User: Which surface of the target does this antibody Fv cover? The target is a WD40 repeat domain-containing protein from Streptomyces, possibly just one domain of it.

Target sequence: MVVISPDGTWLATGGDDGRVWIWDAATGRTTATLTGHTGSVTAVAISPDGTQLATVSNDRTVLIWDRSSGDLVTAMRTEGALRALKWTPGGDGLAAGGDLGLYLYDFDPGVQPTS

Starting binder: VH: DVQLQESGPSLVKPSQTLSLTCSVTGDSIEFGFWSWIRKFPGNRLEYMGYVNQNDGATYNPSLKSRISITRDTSKNQYYLDLNSVTTEDTATYYCANNNLSYWGQGTLVTVSA VL: DIVLTQSPATLSVTPGNSVSLSCRASQSVDMVLHWYQQKSHESPRLLIKYANRLFSGIPSRFSGSGSGTDFTLSINSVETEDFGMYFCQQSFETPPTFGGGTKLEIK

Co-folded model of the target and the binder:
Amino acid sequence: MVVISPDGTWLATGGDDGRVWIWDAATGRTTATLTGHTGSVTAVAISPDGTQLATVSNDRTVLIWDRSSGDLVTAMRTEGALRALKWTPGGDGLAAGGDLGLYLYDFDPGVQPTS
Amino acid sequence: DVQLQESGPSLVKPSQTLSLTCSVTGDSIEFGFWSWIRKFPGNRLEYMGYVNQNDGATYNPSLKSRISITRDTSKNQYYLDLNSVTTEDTATYYCANNNLSYWGQGTLVTVSA
Amino acid sequence: DIVLTQSPATLSVTPGNSVSLSCRASQSVDMVLHWYQQKSHESPRLLIKYANRLFSGIPSRFSGSGSGTDFTLSINSVETEDFGMYFCQQSFETPPTFGGGTKLEIK
Repeated sequence: MVVISPDGTWLATGGDDGRVWIWDAATGRTTATLTGHTGSVTAVAISPDGTQLATVSNDRTVLIWDRSSGDLVTAMRTEGALRALKWTPGGDGLAAGGDLGLYLYDFDPGVQPTS
Repeated sequence: DVQLQESGPSLVKPSQTLSLTCSVTGDSIEFGFWSWIRKFPGNRLEYMGYVNQNDGATYNPSLKSRISITRDTSKNQYYLDLNSVTTEDTATYYCANNNLSYWGQGTLVTVSA
Repeated sequence: DIVLTQSPATLSVTPGNSVSLSCRASQSVDMVLHWYQQKSHESPRLLIKYANRLFSGIPSRFSGSGSGTDFTLSINSVETEDFGMYFCQQSFETPPTFGGGTKLEIK
């Protein structure tokens, strides 16, 4: 699974080991690794402004990452495996789909990262 | 404001088990990986291992037969057990989140007869 | 294990001057190298993630550069609060490893 950033300068891949890798598009070098999933990453989506990533995995979680720091912003468990993932156009929500149906998640824009 | 705080004994006798607790506030340990690191006299840092979001753990091979890292999500705490300690295990022990962005204050553990 | 070698072991500087600290990896870690500051009796403080990304709340006088095997932490116009130990750390492969540190002290 490969997704390209909105400005085309970096890309993200999800691996069978649960790692998410960030790559510089021009050089092909690894510029970050995101570790948190305990099963294969089945979908990756980059927010419209390029500041966050959403990932889903066979571990039945959805993880949201800050692009700059690589920190986990928020997370949730799901009842079933999800295979599809897309941000809303405004970046304030996330649609995810799988065997059990469609899920919609909203994010409050006033939430600050933990200090 | 994620905060981590180590607690446990400051003195342990050789051959005993060193047991430490990390208490986490401001975030849940249900997700992500939660780590232990130690710093020896002389400023050498060693990554010890982590517990993952499915209660699995991964350890530095140098410690594999002696180390156990576990968690209790209902208390928002995770734990280090290091068996059969020697004076060479004297160090300041830190807990930290997965990306090592936030560290506890550290607790000095001295192993002495 | 990937060995990280930091140099110099000690660096003396007058406040207001700029310095560069070196970290060399025994094999490529691409950009997956991080920098920490540790003052006496404090825990390590993350400064730079992924070679060149300034962590939130860290003053802009700190910067990082490099990739592969050779990395540099730069401090522009050192302030008195900057004295202490500096460590690099890789998380490119398991186990994560740390450098031996550089002590930054007042000249």

Expert: It covers a threonine-rich stretch of strand and loop from target R29 to T38, with R19 and W21 on one side and D59, D71 and R77 toward the other. The structures and binding outcomes here are all computed predictions, with nothing measured. HC and LC mark the binder's heavy and light chains, each numbered sequentially.

User: If we change V to S at LC position 32, does the binder hold on any differently?

Expert: LC V32, in CDR-L1, rests against target T30. The candidate is predicted to lose much of its hold. No reliable pose emerges, which suggests that a small polar side chain cannot replace valine's nonpolar bulk.

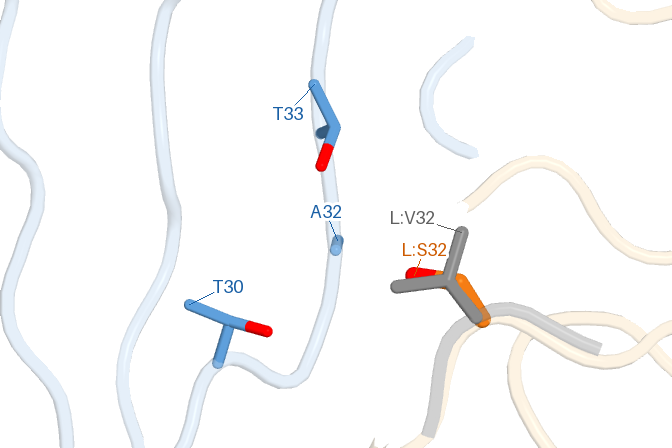
V to S at LC position 32 near target T30, A32 and T33, with the old side chain gray, the new one orange and target residues blue. Here and below, any dashes link polar atoms that lie close in one sampled model; only those that persist from model to model count as bonds in the text.

User: Does F to N at HC position 33, with Y to W at LC position 50, reduce affinity?

Expert: HC F33 lies against target T35 and G36, while LC Y50 covers T31 and A32 and hydrogen-bonds to the T33 backbone. Yes, predicted affinity falls sharply, and the binder has no clear placement. Lost aromatic packing or an oversized tryptophan could be responsible.

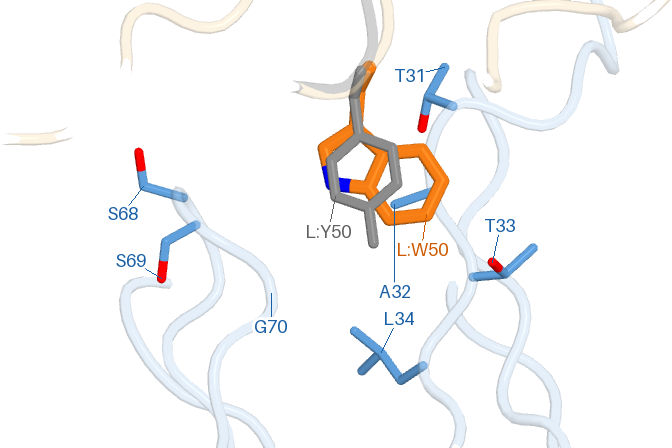
Y to W at LC position 50, overlaid on the earlier pose near target T31, A32 and T33.

User: Do N to V at HC position 98 and K to R at LC position 49 make a better or worse binder?

Expert: HC N98, in CDR-H3, hydrogen-bonds to the target T35 backbone, and framework LC K49 grazes S69. A much worse binder is predicted, with no dependable pose. Valine's side chain cannot make that bond, though the arginine may also contribute.

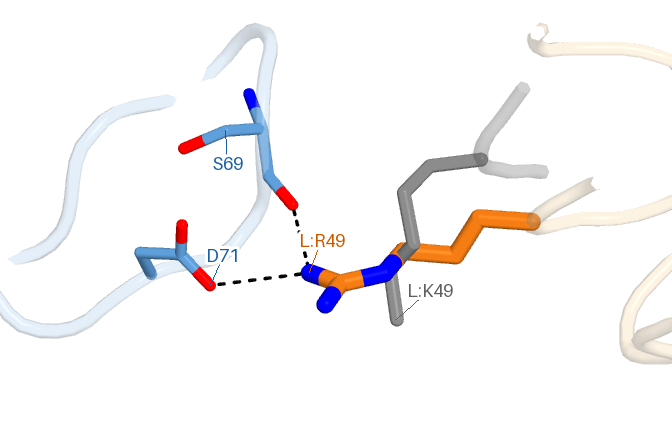
K to R at LC position 49, beside target S69 and D71.

User: What's F to H at LC position 55 likely to do?

Expert: LC F55, in CDR-L2, only brushes target S69 and D71. Likely nothing, according to the prediction. Histidine makes no lasting contact. LC K49 gains bonds to target S69 and D71 while HC N99 and S101 lose bonds to G70 and D71, perhaps an even trade. The starting binder remains the best design so far.

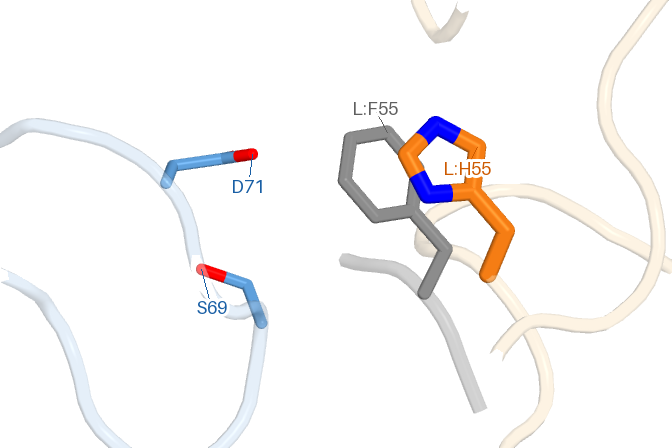
F to H at LC position 55, beside target S69 and D71.

User: What would you anticipate from F to K at HC position 33 plus N to Y at HC position 52?

Expert: HC F33 meets target T35 and G36, and HC N52 meets T38 in the same loop. I'd expect a steep decline in binding. No convincing pose is found; the loop may accommodate either the added charge or the larger ring poorly.

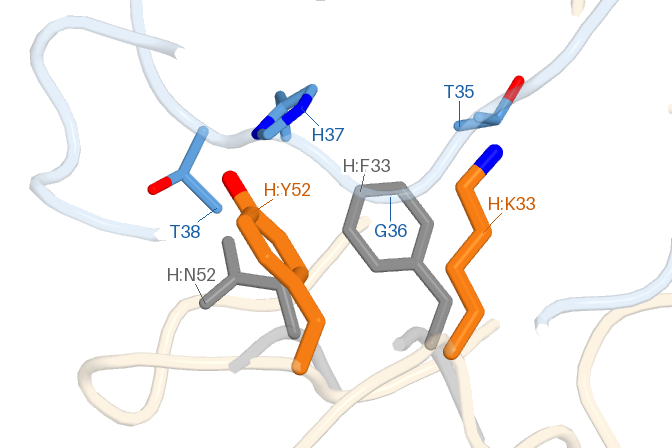
F to K at HC position 33 and N to Y at HC position 52, overlaid on the earlier pose along target T35 to T38.

User: With Q to E at HC position 53, does the hold change?

Expert: HC Q53, in CDR-H2, touches target T38 and hydrogen-bonds to D59, the G36 backbone and, through its own backbone, R77. Yes, the modelled hold is far weaker, with no settled pose. Glutamate lacks the amide's hydrogen-bond donor and would probably repel target D59.

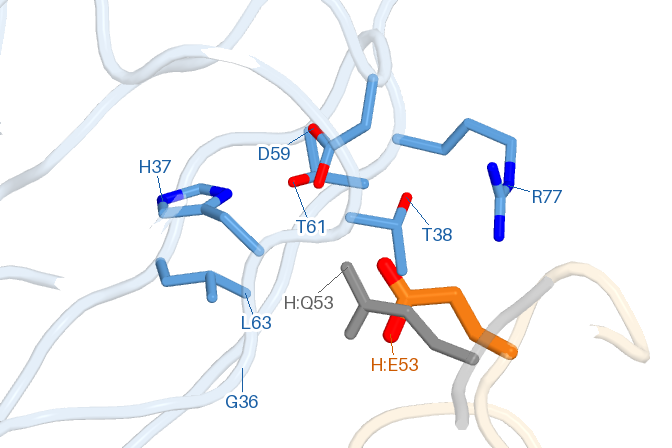
Q to E at HC position 53, among target G36, T38, D59 and R77.

User: Does N to Q at HC position 98 reduce affinity?

Expert: HC N98 bonds to the target T35 backbone. No, predicted affinity seems steady. Glutamine keeps that bond, so either amide length apparently fits. The change is not carried forward.

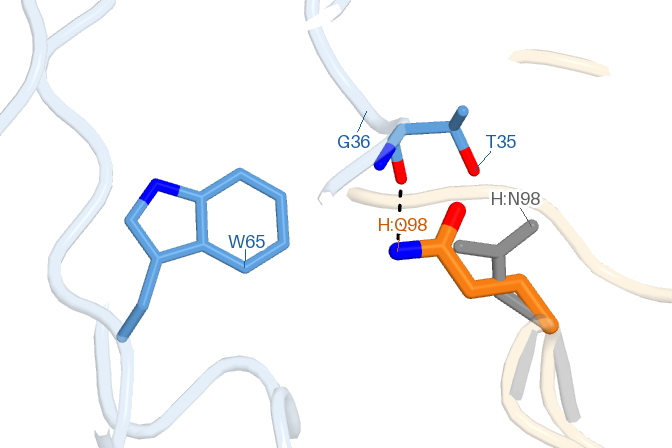
N to Q at HC position 98, near target T35, G36 and W65.

User: Is the binder better or worse with D to S at LC position 30 and F to I at LC position 92?

Expert: LC D30 forms a salt bridge with target R29 and hydrogen bonds with T30. LC F92 leans on target W21, and its backbone bonds to R19. The prediction is much worse, without a trustworthy pose. Losing the charge pair, the aromatic contact or both could explain it.

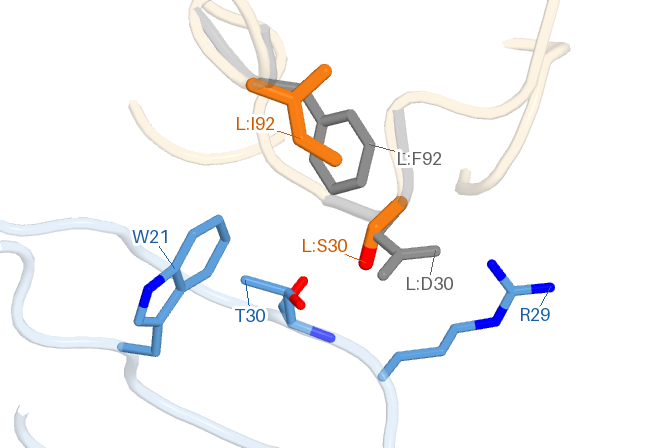
D to S at LC position 30 and F to I at LC position 92, overlaid on the earlier pose by target W21, R29 and T30.

User: What's D to H at LC position 30 likely to do alone?

Expert: This replaces the same CDR-L1 partner of target R29 and T30. It is predicted to diminish binding greatly. The binder cannot be placed reliably, and with both replacements faring badly, a carboxylate seems important beside that arginine.

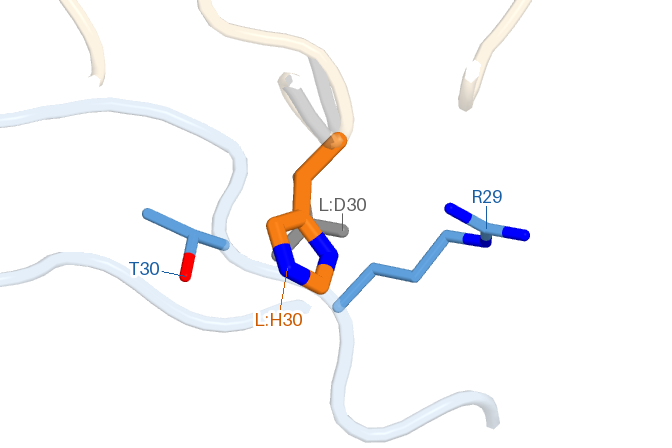
D to H at LC position 30, overlaid on the earlier pose by target R29 and T30.

User: What outcome would you anticipate for G to L at HC position 32?

Expert: HC G32, in CDR-H1, scarcely reaches target L72. An improvement is predicted, making this the best design so far. Leucine nestles against target W65 and L72. Covering that hydrophobic patch apparently outweighs hydrogen bonds lost to target R67, G70 and D71, and LC K49 also gains one to S69.

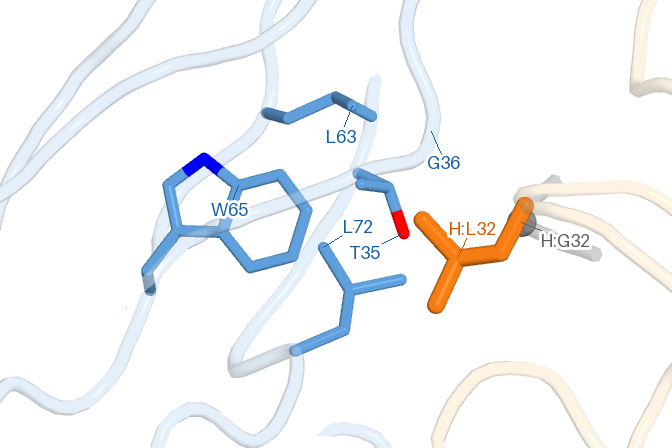
G to L at HC position 32, near target L63, W65 and L72.

User: Building on that, does V to K at LC position 32 alter the hold?

Expert: LC V32 now sits against target T33. Yes, the predicted hold weakens drastically, and no firm pose remains. Lysine is long and charged, so this again suggests a site that prefers nonpolar packing.

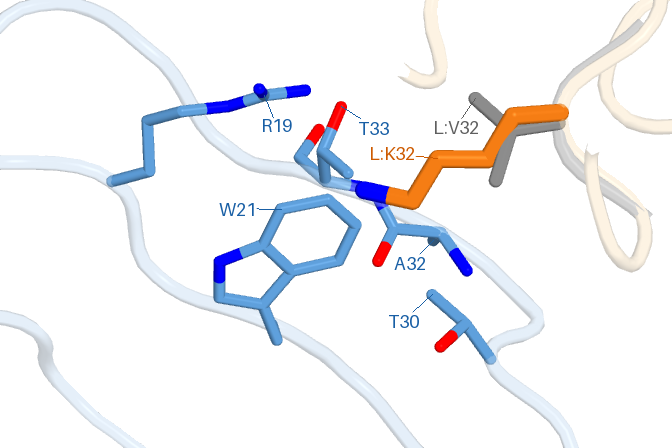
V to K at LC position 32, overlaid on the earlier pose near target R19, W21, T30 and T33.

User: Does N to D at HC position 54, with P to Y at LC position 96, reduce affinity?

Expert: HC N54 hydrogen-bonds to target T38, and LC P96, in CDR-L3, has no consistent contact. No, predicted affinity increases, and both changes join the best design so far. HC D54 keeps the bond, packs against target T38 and adds a salt bridge to R77, despite nearby D59. LC Y96 just grazes target T35. The salt bridge is a plausible cause, but neither change is assessed alone.

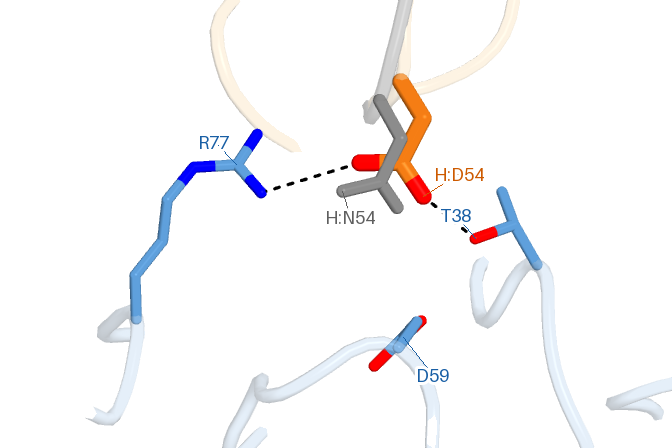
N to D at HC position 54, among target T38, D59 and R77.

User: Do L to G at HC position 32 and N to D at HC position 52 make it better or worse?

Expert: HC L32 covers target W65 and L72, and HC N52 touches T38. A worse binder is predicted. The aspartate still touches target T38, but glycine only skims G36 and L72. Lost hydrophobic packing fits the earlier leucine result, although the added charge may matter too.

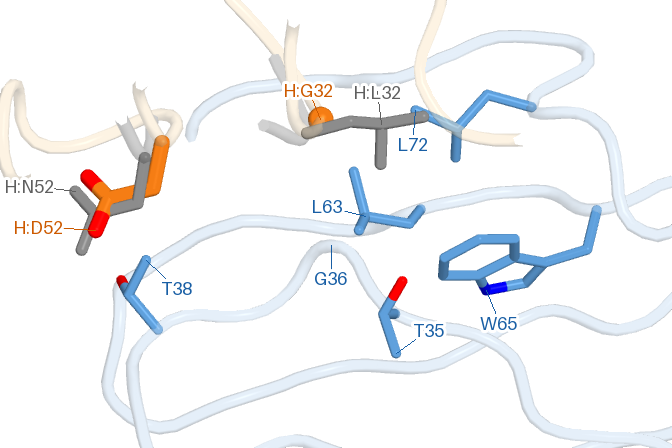
L to G at HC position 32 and N to D at HC position 52, near target T38, W65 and L72.

User: What's V to I at LC position 32 likely to do?

Expert: LC V32 contacts target T33 in the best design so far. The change is predicted to enhance binding, and it is carried forward. Isoleucine spreads across target T30, T31 and A32, while LC D30 gains packing against R29 and LC R53 bonds to the T31 and S68 backbones. The extra carbon probably fills the space better while staying nonpolar, unlike serine or lysine.

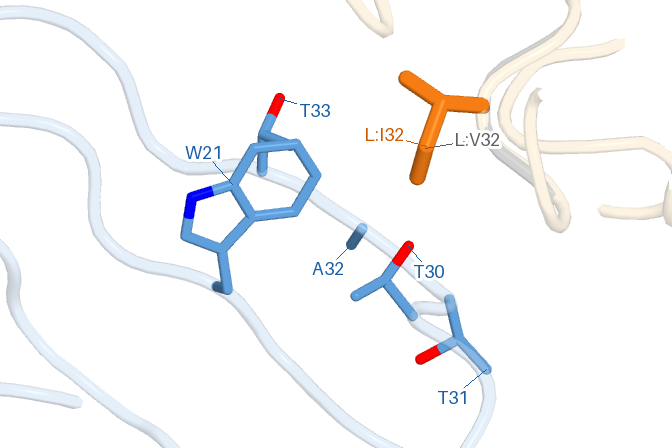
V to I at LC position 32, along target T30 to T33.

User: If we swap E to D at LC position 93, is the hold any different?

Expert: LC E93, in CDR-L3, has only glancing contact with target R19. Not really; the computed hold is about the same. Aspartate is equally peripheral, which may explain the tolerance, though LC S67 loses a hydrogen bond to target R29. Glutamate stays.

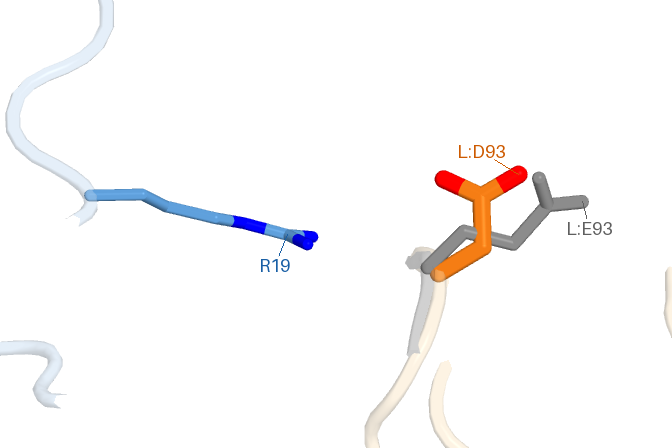
E to D at LC position 93, beside target R19.

User: Does F to Y at HC position 33 lower affinity?

Expert: HC F33 now rests on target T35. No, modelled affinity seems steady. Tyrosine preserves that packing, although HC N98 loses its bond to the T35 backbone. Either ring appears to serve, and phenylalanine is retained.

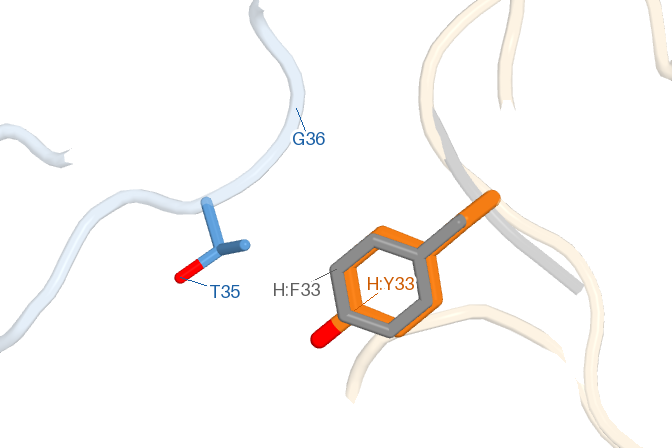
F to Y at HC position 33, beside target T35 and G36.

User: Is it a better or worse binder with Q to K at HC position 53 and D to N at HC position 54?

Expert: HC Q53 bonds to target G36, D59, T61 and R77, while HC D54 engages T38 and R77. The prediction is a worse binder. Lysine loses those bonds and brings positive charge near target R77, and asparagine makes no stable contact. Disrupting this polar network probably accounts for the decline, with each change's share unclear.

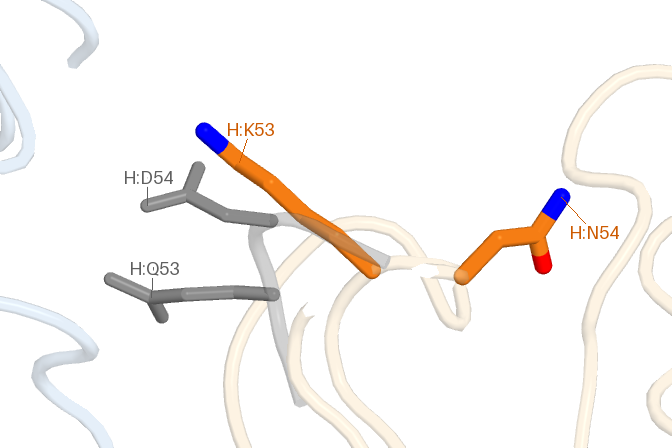
Q to K at HC position 53 and D to N at HC position 54, with the earlier binder overlaid on the new pose.

User: What would you anticipate from Q to Y at HC position 53?

Expert: HC Q53 has those same bonds to target G36, D59, T61 and R77. I'd expect a large decline in binding. Tyrosine merely lies against target T38, and HC D54 loses contact with that threonine. The ring seemingly cannot reproduce the amide's bonding and may displace its neighbor.

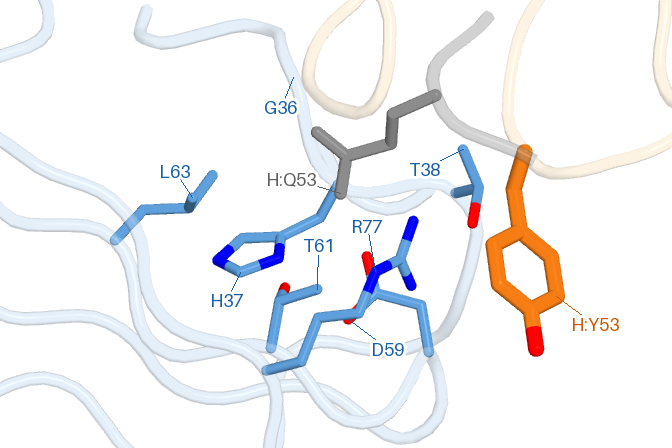
Q to Y at HC position 53, among target G36, T38, D59, T61 and R77.

User: Which design is best overall?

Expert: It combines G to L at HC position 32, N to D at HC position 54, V to I at LC position 32 and P to Y at LC position 96. Its predicted binding is far better than the starting binder's, with a confidently modelled interface.

Final binder: VH: DVQLQESGPSLVKPSQTLSLTCSVTGDSIEFLFWSWIRKFPGNRLEYMGYVNQDDGATYNPSLKSRISITRDTSKNQYYLDLNSVTTEDTATYYCANNNLSYWGQGTLVTVSA VL: DIVLTQSPATLSVTPGNSVSLSCRASQSVDMILHWYQQKSHESPRLLIKYANRLFSGIPSRFSGSGSGTDFTLSINSVETEDFGMYFCQQSFETPYTFGGGTKLEIK

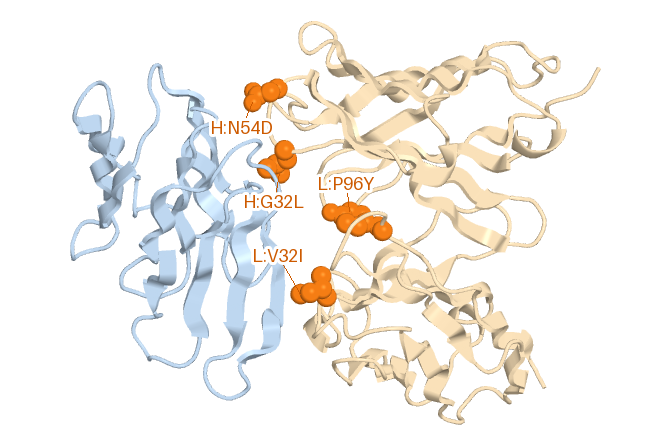
The whole final complex, with the target pale blue, the binder pale orange and side chains that differ from the start as orange spheres.

User: So what does this target want from a binder?

Expert: The predictions favor nonpolar packing at two sites: leucine at HC 32 against target W65 and L72, and isoleucine at LC 32 along T30 to A32. They also favor specific polar partners: aspartate at LC 30 beside target R29 and T30, and glutamine at HC 53 bonding to G36, D59 and T61.

Near target T35, either phenylalanine or tyrosine suits HC 33, and either amide suits HC 98. Aspartate at HC 54, facing target R77, is supported only together with tyrosine at LC 96. The peripheral LC 55 and 93 tolerate the replacements tried.

The predictions argue against small polar or charged residues at LC 32, and against replacing LC D30 or HC Q53. Removing the ring at HC 33 or LC 92, or enlarging LC Y50, also looks risky, though that evidence comes only from paired changes.